The target is a transposase of the IS3/IS911 family.

Target sequence: MKRPESAYMTTETKQKYTAEYKDNAVKRANESSNVAETARELGIKPNTLYNWVYQFSQRTNPDKPERTDEHLYDELKQLRKEVARLKEERDILKKAAAYFARETR

Starting antibody Fv, with VH and VL each numbered sequentially: VH: EVQLVQSGAEVKKPGSSVKVSCKASGGNFRRLTISWVRQAPGQGLEWMGVIVIKDDFTNYAQKFQGRVTITADESTSTAYMELSSLRSEDTAVYYCARGGLFTPYFDYWGQGTLVTVSS VL: NFMLTQPHSVSESPGKTVTISCTRSSGSIGSNSVQWYQQRPGSAPTTVIYENSYRPSGVPDRFSGSIDSSSNSASLTISGLKTEDEADYYCQSSEGLFLPVVFGGGTKLTVL

In silico complex, binder last:
């Protein structure tokens, strides 16, 4: 027997949510310390709210690499910090070298 | 450096329980998700469940619902998987695998823990 | 849910190119990202492709991933085959974050 489409199809949700409701839920989740608890307070499944937060994150930053590869994002942030530190050290050494060059003339 | 280091191999009798640990280093533990994936000898990979550490939220594969418990301890940066009512078919290598809060993939895997269930 | 079907084995000579398929049984392959993992004998899996086509740092550019909506499949392509590429390869997808993860059955790649 063919399954009833509305009873089985996971891609056909039994609950329909307006875009405004989703937006408000995501805003509340982003202000929250616990997304799963926020979902329970709203009476929706936690997985639903996690996926709405993810989808809205993709909408607002579709080209940003930080959401497509967590370890690359962390590595990139570390490298940027190290480059800044090395530039600072280079600038200090450059000033020191100029000082010593004047002192030896 | 990112590492997931698991506890050592275990030999268990049918009907008992096993608890495997997965210590994460490198990065922010609260921002991680930890999944557990097992592989029976000569077989493929089978996902068991996940914990979202920040929220203490878990979801389990239907096959293991009621037998598996996944937890995390933020103070030690360690996730745990406990499987109860062990059977011989639970003999497998158990892996932890990490992801981020909003990543659909695993970026690092633990070395694996062999659990052997025999009489 | 859905299944991901892979060929059981593939083989090819060093220097050549191989493609490993991963066909989704229901729903669109494009609805959710596809990952590829390499597992050498006795070792844990490592990620070689994430989100259909991206490579983690340290994975050679001779590894590439793609999806094809007409065949409802993903593909891992390895060019310039080396003997060190001999491993099992698994595709992976799901129906959403923190929903059950589906792995393909795995493909043993032999480099002759």
């Amino acid at each position: 027997m063919k399954r009833p489409e509305s009873a089985y199809m996971t891609t056909e949700t039994k609950q329909k949510y307006t875009a405004e409701y989703k937006d408000n839920a995501v805003k509340r989740a982003n202000e929250s310390s616990n997304v799963a608890e926020t979902a329970r307070e709203l009476g929706i499944k936690p997985n639903t709210l996690y996926n709405w937060v993810y989808q809205f994150s993709q909408r607002t930053n579709p080209d940003k690499p930080e959401r497509t590869d967590e370890h690359l994002y962390d590595e990139l942030k570390q490298l940027r910090k190290e480059v800044a530190r090395l530039k600072e050290e280079r600038d200090i050494l450059k000033k020191a070298a100029a000082y010593f060059a004047r002192e030896t003339r | 450096e990112v590492q997931l280091v698991q506890s050592g191999a275990e030999v268990k009798k049918p009907g008992s329980s096993v608890k495997v640990s997965c210590k994460a280093s490198g990065g922010n533990f609260r921002r991680l998700t930890i999944s557990w994936v097992r592989q029976a000898p000569g077989q493929g990979l089978e996902w068991m469940g996940v914990i979202v550490i920040k929220d203490d939220f878990t979801n389990y594969a239907q096959k293991f619902q009621g037998r598996v418990t996944i937890t995390a301890d933020e103070s030690t940066s360690t996730a745990y998987m406990e499987l109860s009512s062990l059977r011989s078919e639970d003999t497998a290598v158990y892996y932890c695998a990490r992801g981020g809060l909003f990543t659909p993939y695993f970026d690092y895997w633990g070395q694996g823990t062999l659990v052997t269930v025999s009489s | 849910n859905f299944m991901l079907t892979q060929p059981h084995s593939v083989s090819e000579s060093p220097g050549k190119t191989v493609t490993i398929s991963c066909t989704r049984s229901s729903g669109s392959i494009g609805s959710n990202s596809v990952q590829w993992y390499q597992q050498r004998p006795g070792s844990a899996p490592t990620t070689v492709i994430y989100e259909n086509s991206y490579r983690p740092s340290g994975v050679p550019d001779r590894f590439s991933g793609s999806i094809d909506s007409s065949s409802n499949s993903a593909s891992l392509t390895i060019s310039g085959l080396k003997t060190e590429d001999e491993a099992d390869y698994y595709c992976q997808s799901s129906e959403g974050l923190f929903l059950p993860v589906v792995f393909g059955g795995g493909t043993k790649l032999t480099v002759l």

None of these binders has been made or assayed, so all structures and binding effects are predictions.

The first variant makes the edits VH K54->T and VL P56->L in the starting design, the initial parent. VH K54, in CDR-H2, hydrogen-bonds to the backbone of target S33, while VL P56 grazes target D69. The variant ranks lower and is dropped. It has no reliable pose, so the idea that threonine is too short to reach the S33 loop remains a guess.

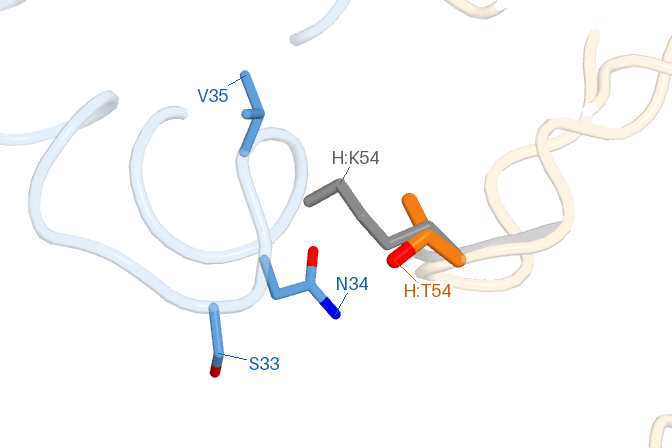
VH K54->T overlaid on the parent's pose, with the old side chain gray, the new one orange and target S33, N34 and V35 blue. Here and below, any dashes link polar atoms that lie close in one sampled model; the text follows the consensus of the predictions, so the two can differ.

Next come VH F57->Y in CDR-H2 and VL L99->E in CDR-L3. The phenylalanine lies against target A36, P46, N47 and Y50, and the leucine also meets N47. The predicted effect is strongly positive, and this variant becomes the parent. In a shifted pose, both new side chains keep that packing and hydrogen-bond to target N47. Giving its amide polar partners probably explains the gain, though neither edit can be credited alone.

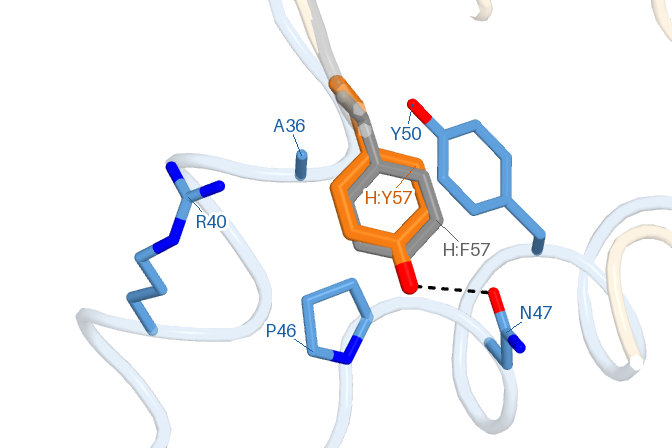
VH F57->Y among target A36, R40, P46, N47 and Y50.

VH F102->Y is paired with VL Y54->R. VH F102, in CDR-H3, rests on the helical target residues V53 and Y54, whereas VL Y54 has no stable contact. This variant outperforms the parent in silico, and both edits are kept. The binder repositions, VH Y102 reaches target Y50 as well, and VL R54 brushes target P62 and D63. Broader aromatic packing along the helix is a plausible cause.

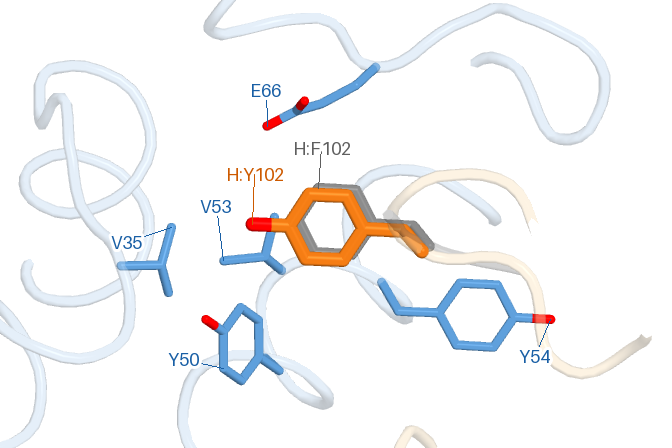
VH F102->Y with target V35, Y50, V53, Y54 and E66, the old binder overlaid on the new pose.

Histidine enters CDR-H1 and CDR-H3 through VH R31->H and VH L101->H. The arginine lightly touches target D69 and Y73, and the leucine has no consistent partner. The variant ranks far lower, so the parent stays. Neither histidine holds a contact, and in the altered pose VH Y102 leaves target Y54, although VL R54 bonds to the backbone of target P62 and VL L97 meets target Y50. Removing a positive charge near an acidic stretch of the target may contribute.

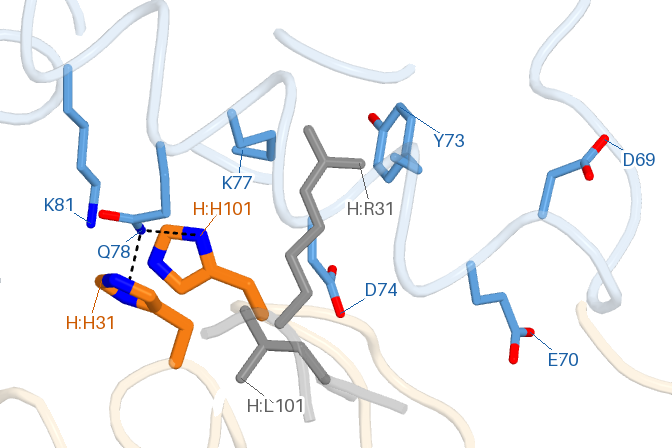
VH L101->H and VH R31->H with target D69, E70, Y73, D74, K77, Q78 and K81.

Another variant combines VL R54->N with VL F98->Y. The arginine only skims target P62 and D63; the phenylalanine, in CDR-L3, leans on target Y50 and bonds through its backbone to target N47. The result is predicted to bind more tightly and takes over as parent. The pose moves, but VL Y98 repeats the old interactions and VL N54 makes no lasting contact, so the contacts leave the gain unexplained.

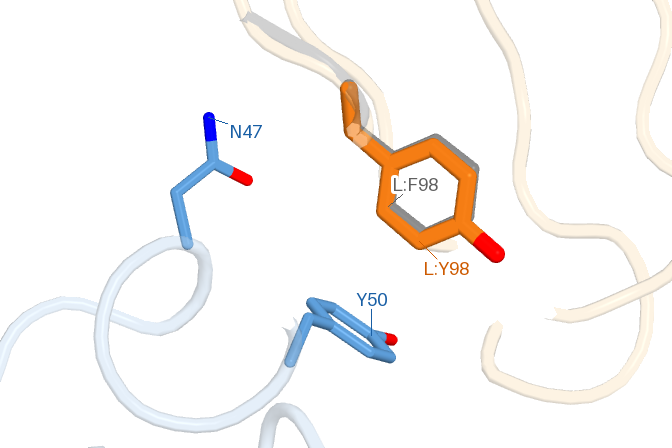
VL F98->Y beside target N47 and Y50, the old binder overlaid on the new pose.

VH P104->N comes with VL N54->K. The CDR-H3 proline sits against target Y54, while the asparagine in CDR-L2 has no regular partner. The predicted effect is negative, and neither edit is kept. VH N104 hardly reaches target Y54, VL K54 finds no partner, and VH D55 loses its packing with target V35 as the pose changes. Proline's rigid, nonpolar ring probably suits the tyrosine better than an amide does.

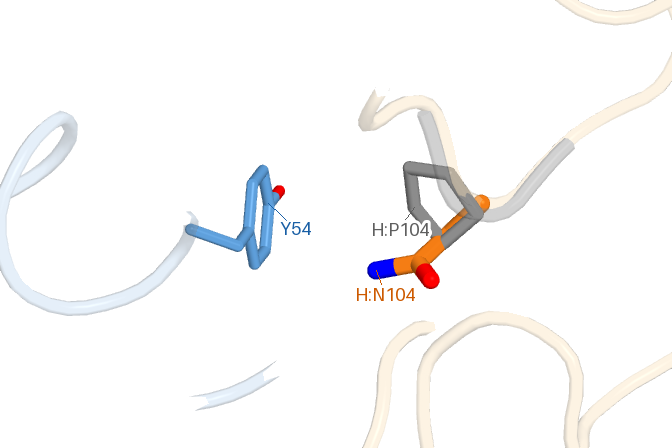
VH P104->N beside target Y54, the old binder overlaid on the new pose.

The edits VH T103->P and VL Y50->R replace a CDR-H3 threonine that grazes target E66 and a framework tyrosine that hydrogen-bonds to target E70. The variant underperforms by a wide margin in silico and is set aside. In its shifted pose, the proline just brushes target Y54, and the arginine makes no stable contact despite a charge complementary to target E70. The lost hydrogen bond, a constrained loop backbone or both could be responsible.

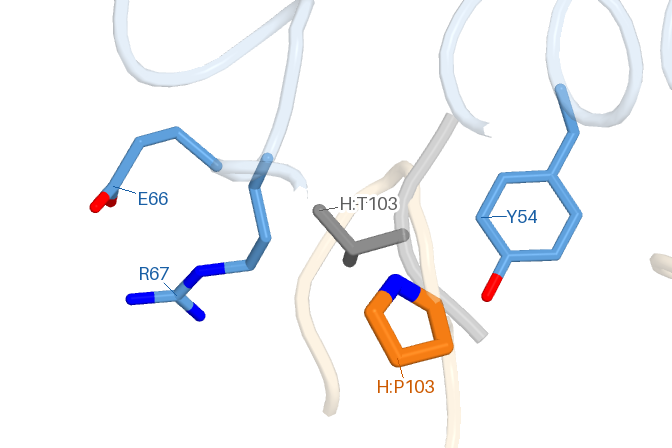
VH T103->P with target Y54, E66 and R67.

VH V52->I and VH Y102->D both alter residues around target Y50. The CDR-H2 valine touches that ring, and VH Y102 covers it along with target V53 and Y54. Predicted binding is much weaker, and the parent stands. No dependable pose emerges. A short, charged aspartate seems a poor substitute for a ring on this largely nonpolar patch, though the isoleucine may share the blame.

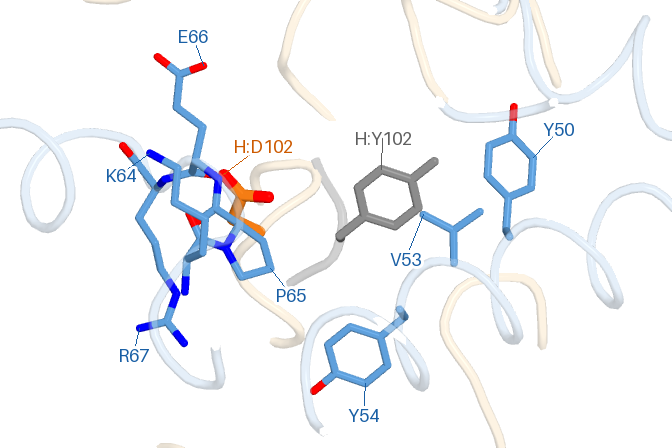
VH Y102->D overlaid on the parent's pose, with target Y50, V53, Y54, K64, P65, E66 and R67.

VH P104->M is tried alongside VL G96->Y. The proline contacts target Y54, and the CDR-L3 glycine lies just within reach of target N51. This combination ranks far below the parent and is discarded. Methionine still meets target Y54, the new tyrosine rests on target N51, and VL L97 gains a backbone bond to target N47. However, VH D55 loses its backbone bond to target N34 and its packing with V35, and VH Y57 loses its bond to target N47. The added bulk appears to pull CDR-H2 out of register.

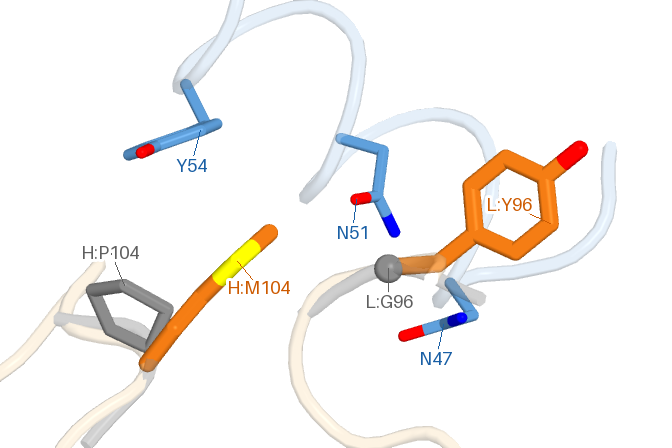
VH P104->M and VL G96->Y with target N47, N51 and Y54.

The next edits are VH D55->E and VH Y105->F. The CDR-H2 aspartate nestles against target N34 and V35, bonds through its backbone to N34, and hydrogen-bonds to the V35 backbone and target Y50. VH Y105 only skims target R67 and E70. The predicted effect is strongly negative, leaving the parent in place. The variant cannot be placed with confidence. Glutamate keeps the charge, so its extra length may spoil the hydrogen-bond geometry, although that edit is not tested alone.

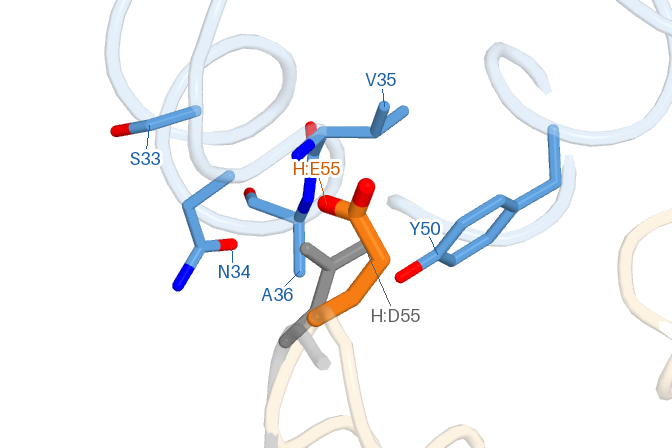
VH D55->E overlaid on the parent's pose, with target S33, N34, V35, A36 and Y50.

VH Y102->F is combined with VH Y105->R. The first tyrosine spans target Y50, V53 and Y54, and the second makes glancing contact with target R67 and E70. The variant underperforms in silico and is not carried forward. After a pose shift, VH F102 retains target Y50 and V53 but not Y54, VH R105 has no stable partner, and VH K54 bonds to the target S33 backbone. Together with the earlier gain, this suggests that a hydroxyl at VH 102 helps seat the ring, though both comparisons include a second edit.

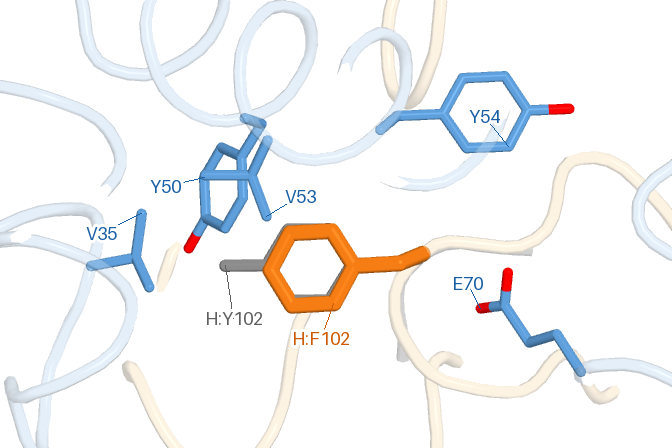
VH Y102->F with target V35, Y50, V53, Y54 and E70, the old binder overlaid on the new pose.

VH D55->L and VH Y108->Q change the aspartate bonded to target N34, V35 and Y50, and a CDR-H3 tyrosine without a lasting contact. The variant is predicted to bind far more weakly and is rejected. Its pose is uncertain. Leucine roughly matches aspartate in shape, but its side chain cannot accept hydrogen bonds, which is the likely problem.

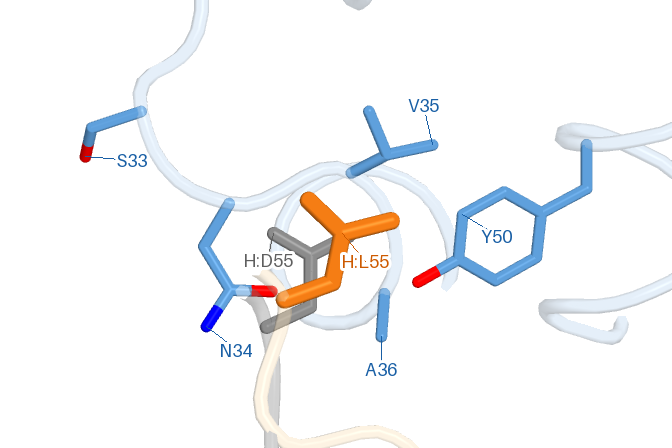
VH D55->L overlaid on the parent's pose, with target S33, N34, V35, A36 and Y50.

VH Y57->W is paired with VL E51->Y. The tyrosine lies across target A36, P46, N47 and Y50 and hydrogen-bonds to N47, while the CDR-L2 glutamate forms a salt bridge with target R67. The pair ranks much lower, so the parent is retained. Tryptophan preserves the packing without the hydrogen bond, and VL Y51 trades the salt bridge for a bond to target Y54. With the pose displaced, VL Y98 also loses its backbone bond to target N47. These polar losses probably outweigh the new bond.

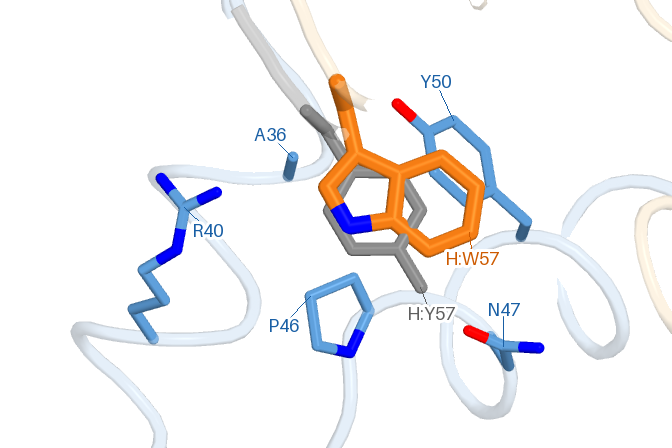
VH Y57->W among target A36, R40, P46, N47 and Y50.

A further variant carries VL Y50->Q and VL L97->Y. VL Y50 hydrogen-bonds to target E70; the CDR-L3 leucine touches target Y54 and bonds through its backbone to target N51. In silico, the variant falls far short of the parent and is dropped. Glutamine merely grazes target H71, and VL Y97 keeps the packing but loses the backbone bond. VH V2 and VH R98 now engage target D74, and VH L32 meets target E70, while VH V52, D55 and Y102 lose packing with target Y50, V35 and V53, respectively. The binder seems to tip away from its main site.

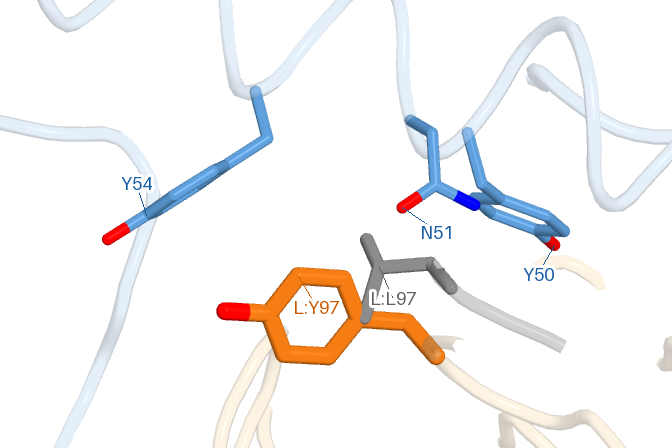
VL L97->Y beside target Y50, N51 and Y54.

VH Y108->D accompanies VL Y98->L. VH Y108 has no regular partner, whereas VL Y98 rests on target Y50 with its backbone bonded to target N47. The predicted effect is negative, and the parent is unchanged. Leucine keeps both interactions in a shifted pose, and VL E51 gains a bond to target Y54. The contacts do not account for the decline.

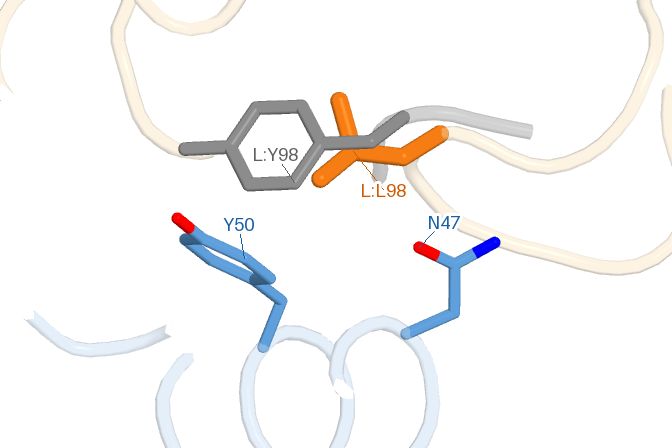
VL Y98->L beside target N47 and Y50.

VH V52->I now appears with VL G96->T. The valine contacts target Y50, and the glycine faintly touches target N51. This variant ranks lower and is not kept. Isoleucine stays on target Y50, threonine settles against target N51, and VH K54, D55 and Y102 gain contacts with target S33, A36 and V35, respectively. But target N47 loses its packing with VH Y57 and its bond to the VL Y98 backbone, and VH Y102 leaves target Y54. Even modest extra bulk may unseat neighboring residues.

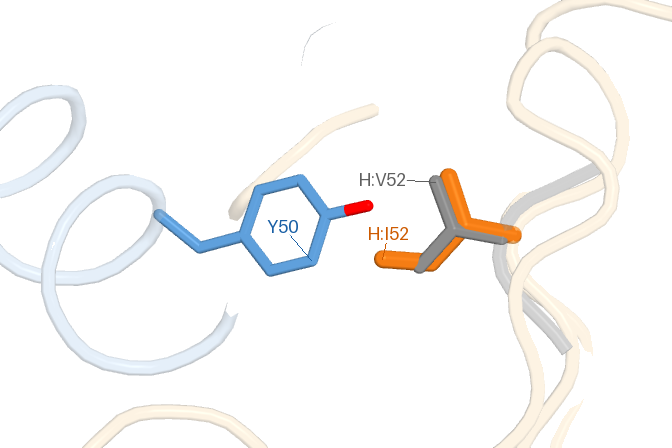
VH V52->I beside target Y50.

VH D55->K and VL E51->Y replace two acidic residues, the first bonded to target N34, V35 and Y50 and the second paired with target R67. Much weaker binding is predicted, and the parent remains. There is no trustworthy pose to inspect. Lysine's side chain cannot accept hydrogen bonds and tyrosine cannot sustain the salt bridge, so both edits plausibly hurt.

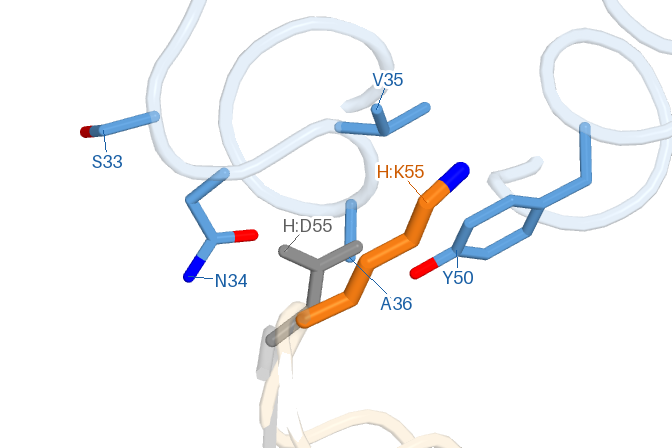
VH D55->K overlaid on the parent's pose, with target S33, N34, V35, A36 and Y50.

VH L32->I is combined with VH L101->I. The CDR-H1 leucine has no stable contact, and the CDR-H3 leucine brushes target E66. The variant ranks about level with the parent, which is kept. Although the pose moves, neither isoleucine engages the target consistently. These peripheral positions apparently tolerate a change in branching that preserves size and nonpolar character.

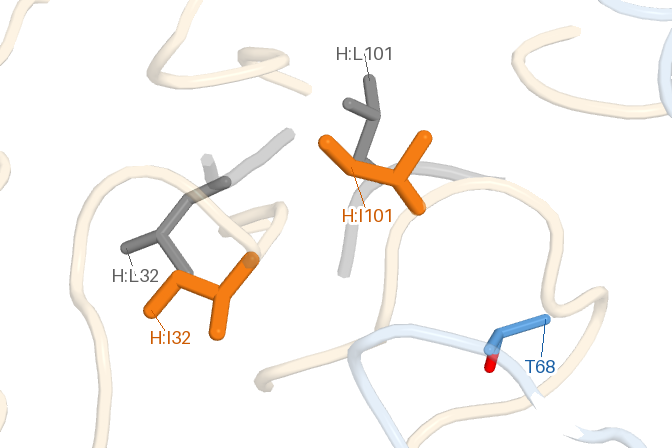
VH L101->I and VH L32->I with target T68.

The best design overall carries VH F57->Y, VH F102->Y, VL Y54->N, VL F98->Y and VL L99->E. It ranks far above the start, and its interface is predicted with moderate confidence.

Final sequence: VH: EVQLVQSGAEVKKPGSSVKVSCKASGGNFRRLTISWVRQAPGQGLEWMGVIVIKDDYTNYAQKFQGRVTITADESTSTAYMELSSLRSEDTAVYYCARGGLYTPYFDYWGQGTLVTVSS VL: NFMLTQPHSVSESPGKTVTISCTRSSGSIGSNSVQWYQQRPGSAPTTVIYENSNRPSGVPDRFSGSIDSSSNSASLTISGLKTEDEADYYCQSSEGLYEPVVFGGGTKLTVL

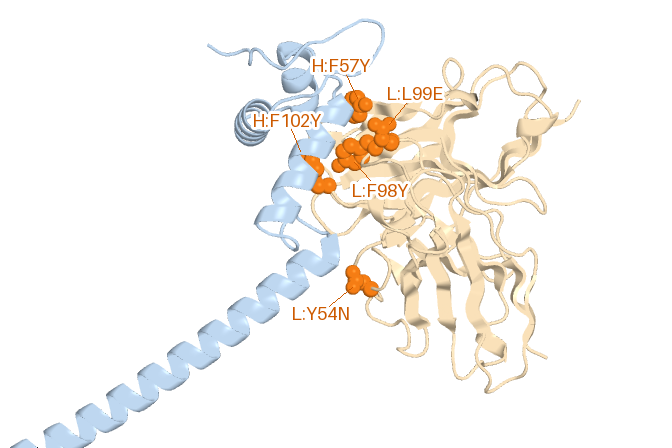
The whole final complex, with the target pale blue, the binder pale orange and side chains that differ from the start as orange spheres.

The predictions favor a binder that covers the target helix bearing N47, Y50, N51, V53 and Y54 while holding on to target N34 and V35. That hold comes from aspartate at VH 55, a short hydrogen-bond acceptor. Around target N47, the preference is for polar partners, namely tyrosine at VH 57 and glutamate at VL 99. Target Y50 and Y54 are best covered by tyrosines at VH 102 and VL 98, together with the compact, nonpolar VH V52, VH P104 and VL L97, while the CDR-L3 backbone bonds to target N47 and N51. Farther along, VH R31, VL E51 and VL Y50 supply charged or hydrogen-bonding partners for target E66, R67 and E70, respectively.

The predictions disfavor a longer, nonpolar or positive residue at VH 55, aspartate at VH 102, and loss of those outer polar partners. They also weigh against larger side chains at VH 52, VH 57, VH 104, VL 96 and VL 97, where local packing often survives while contacts elsewhere are lost. Because every variant carries a pair of edits, each preference at a single position remains an inference.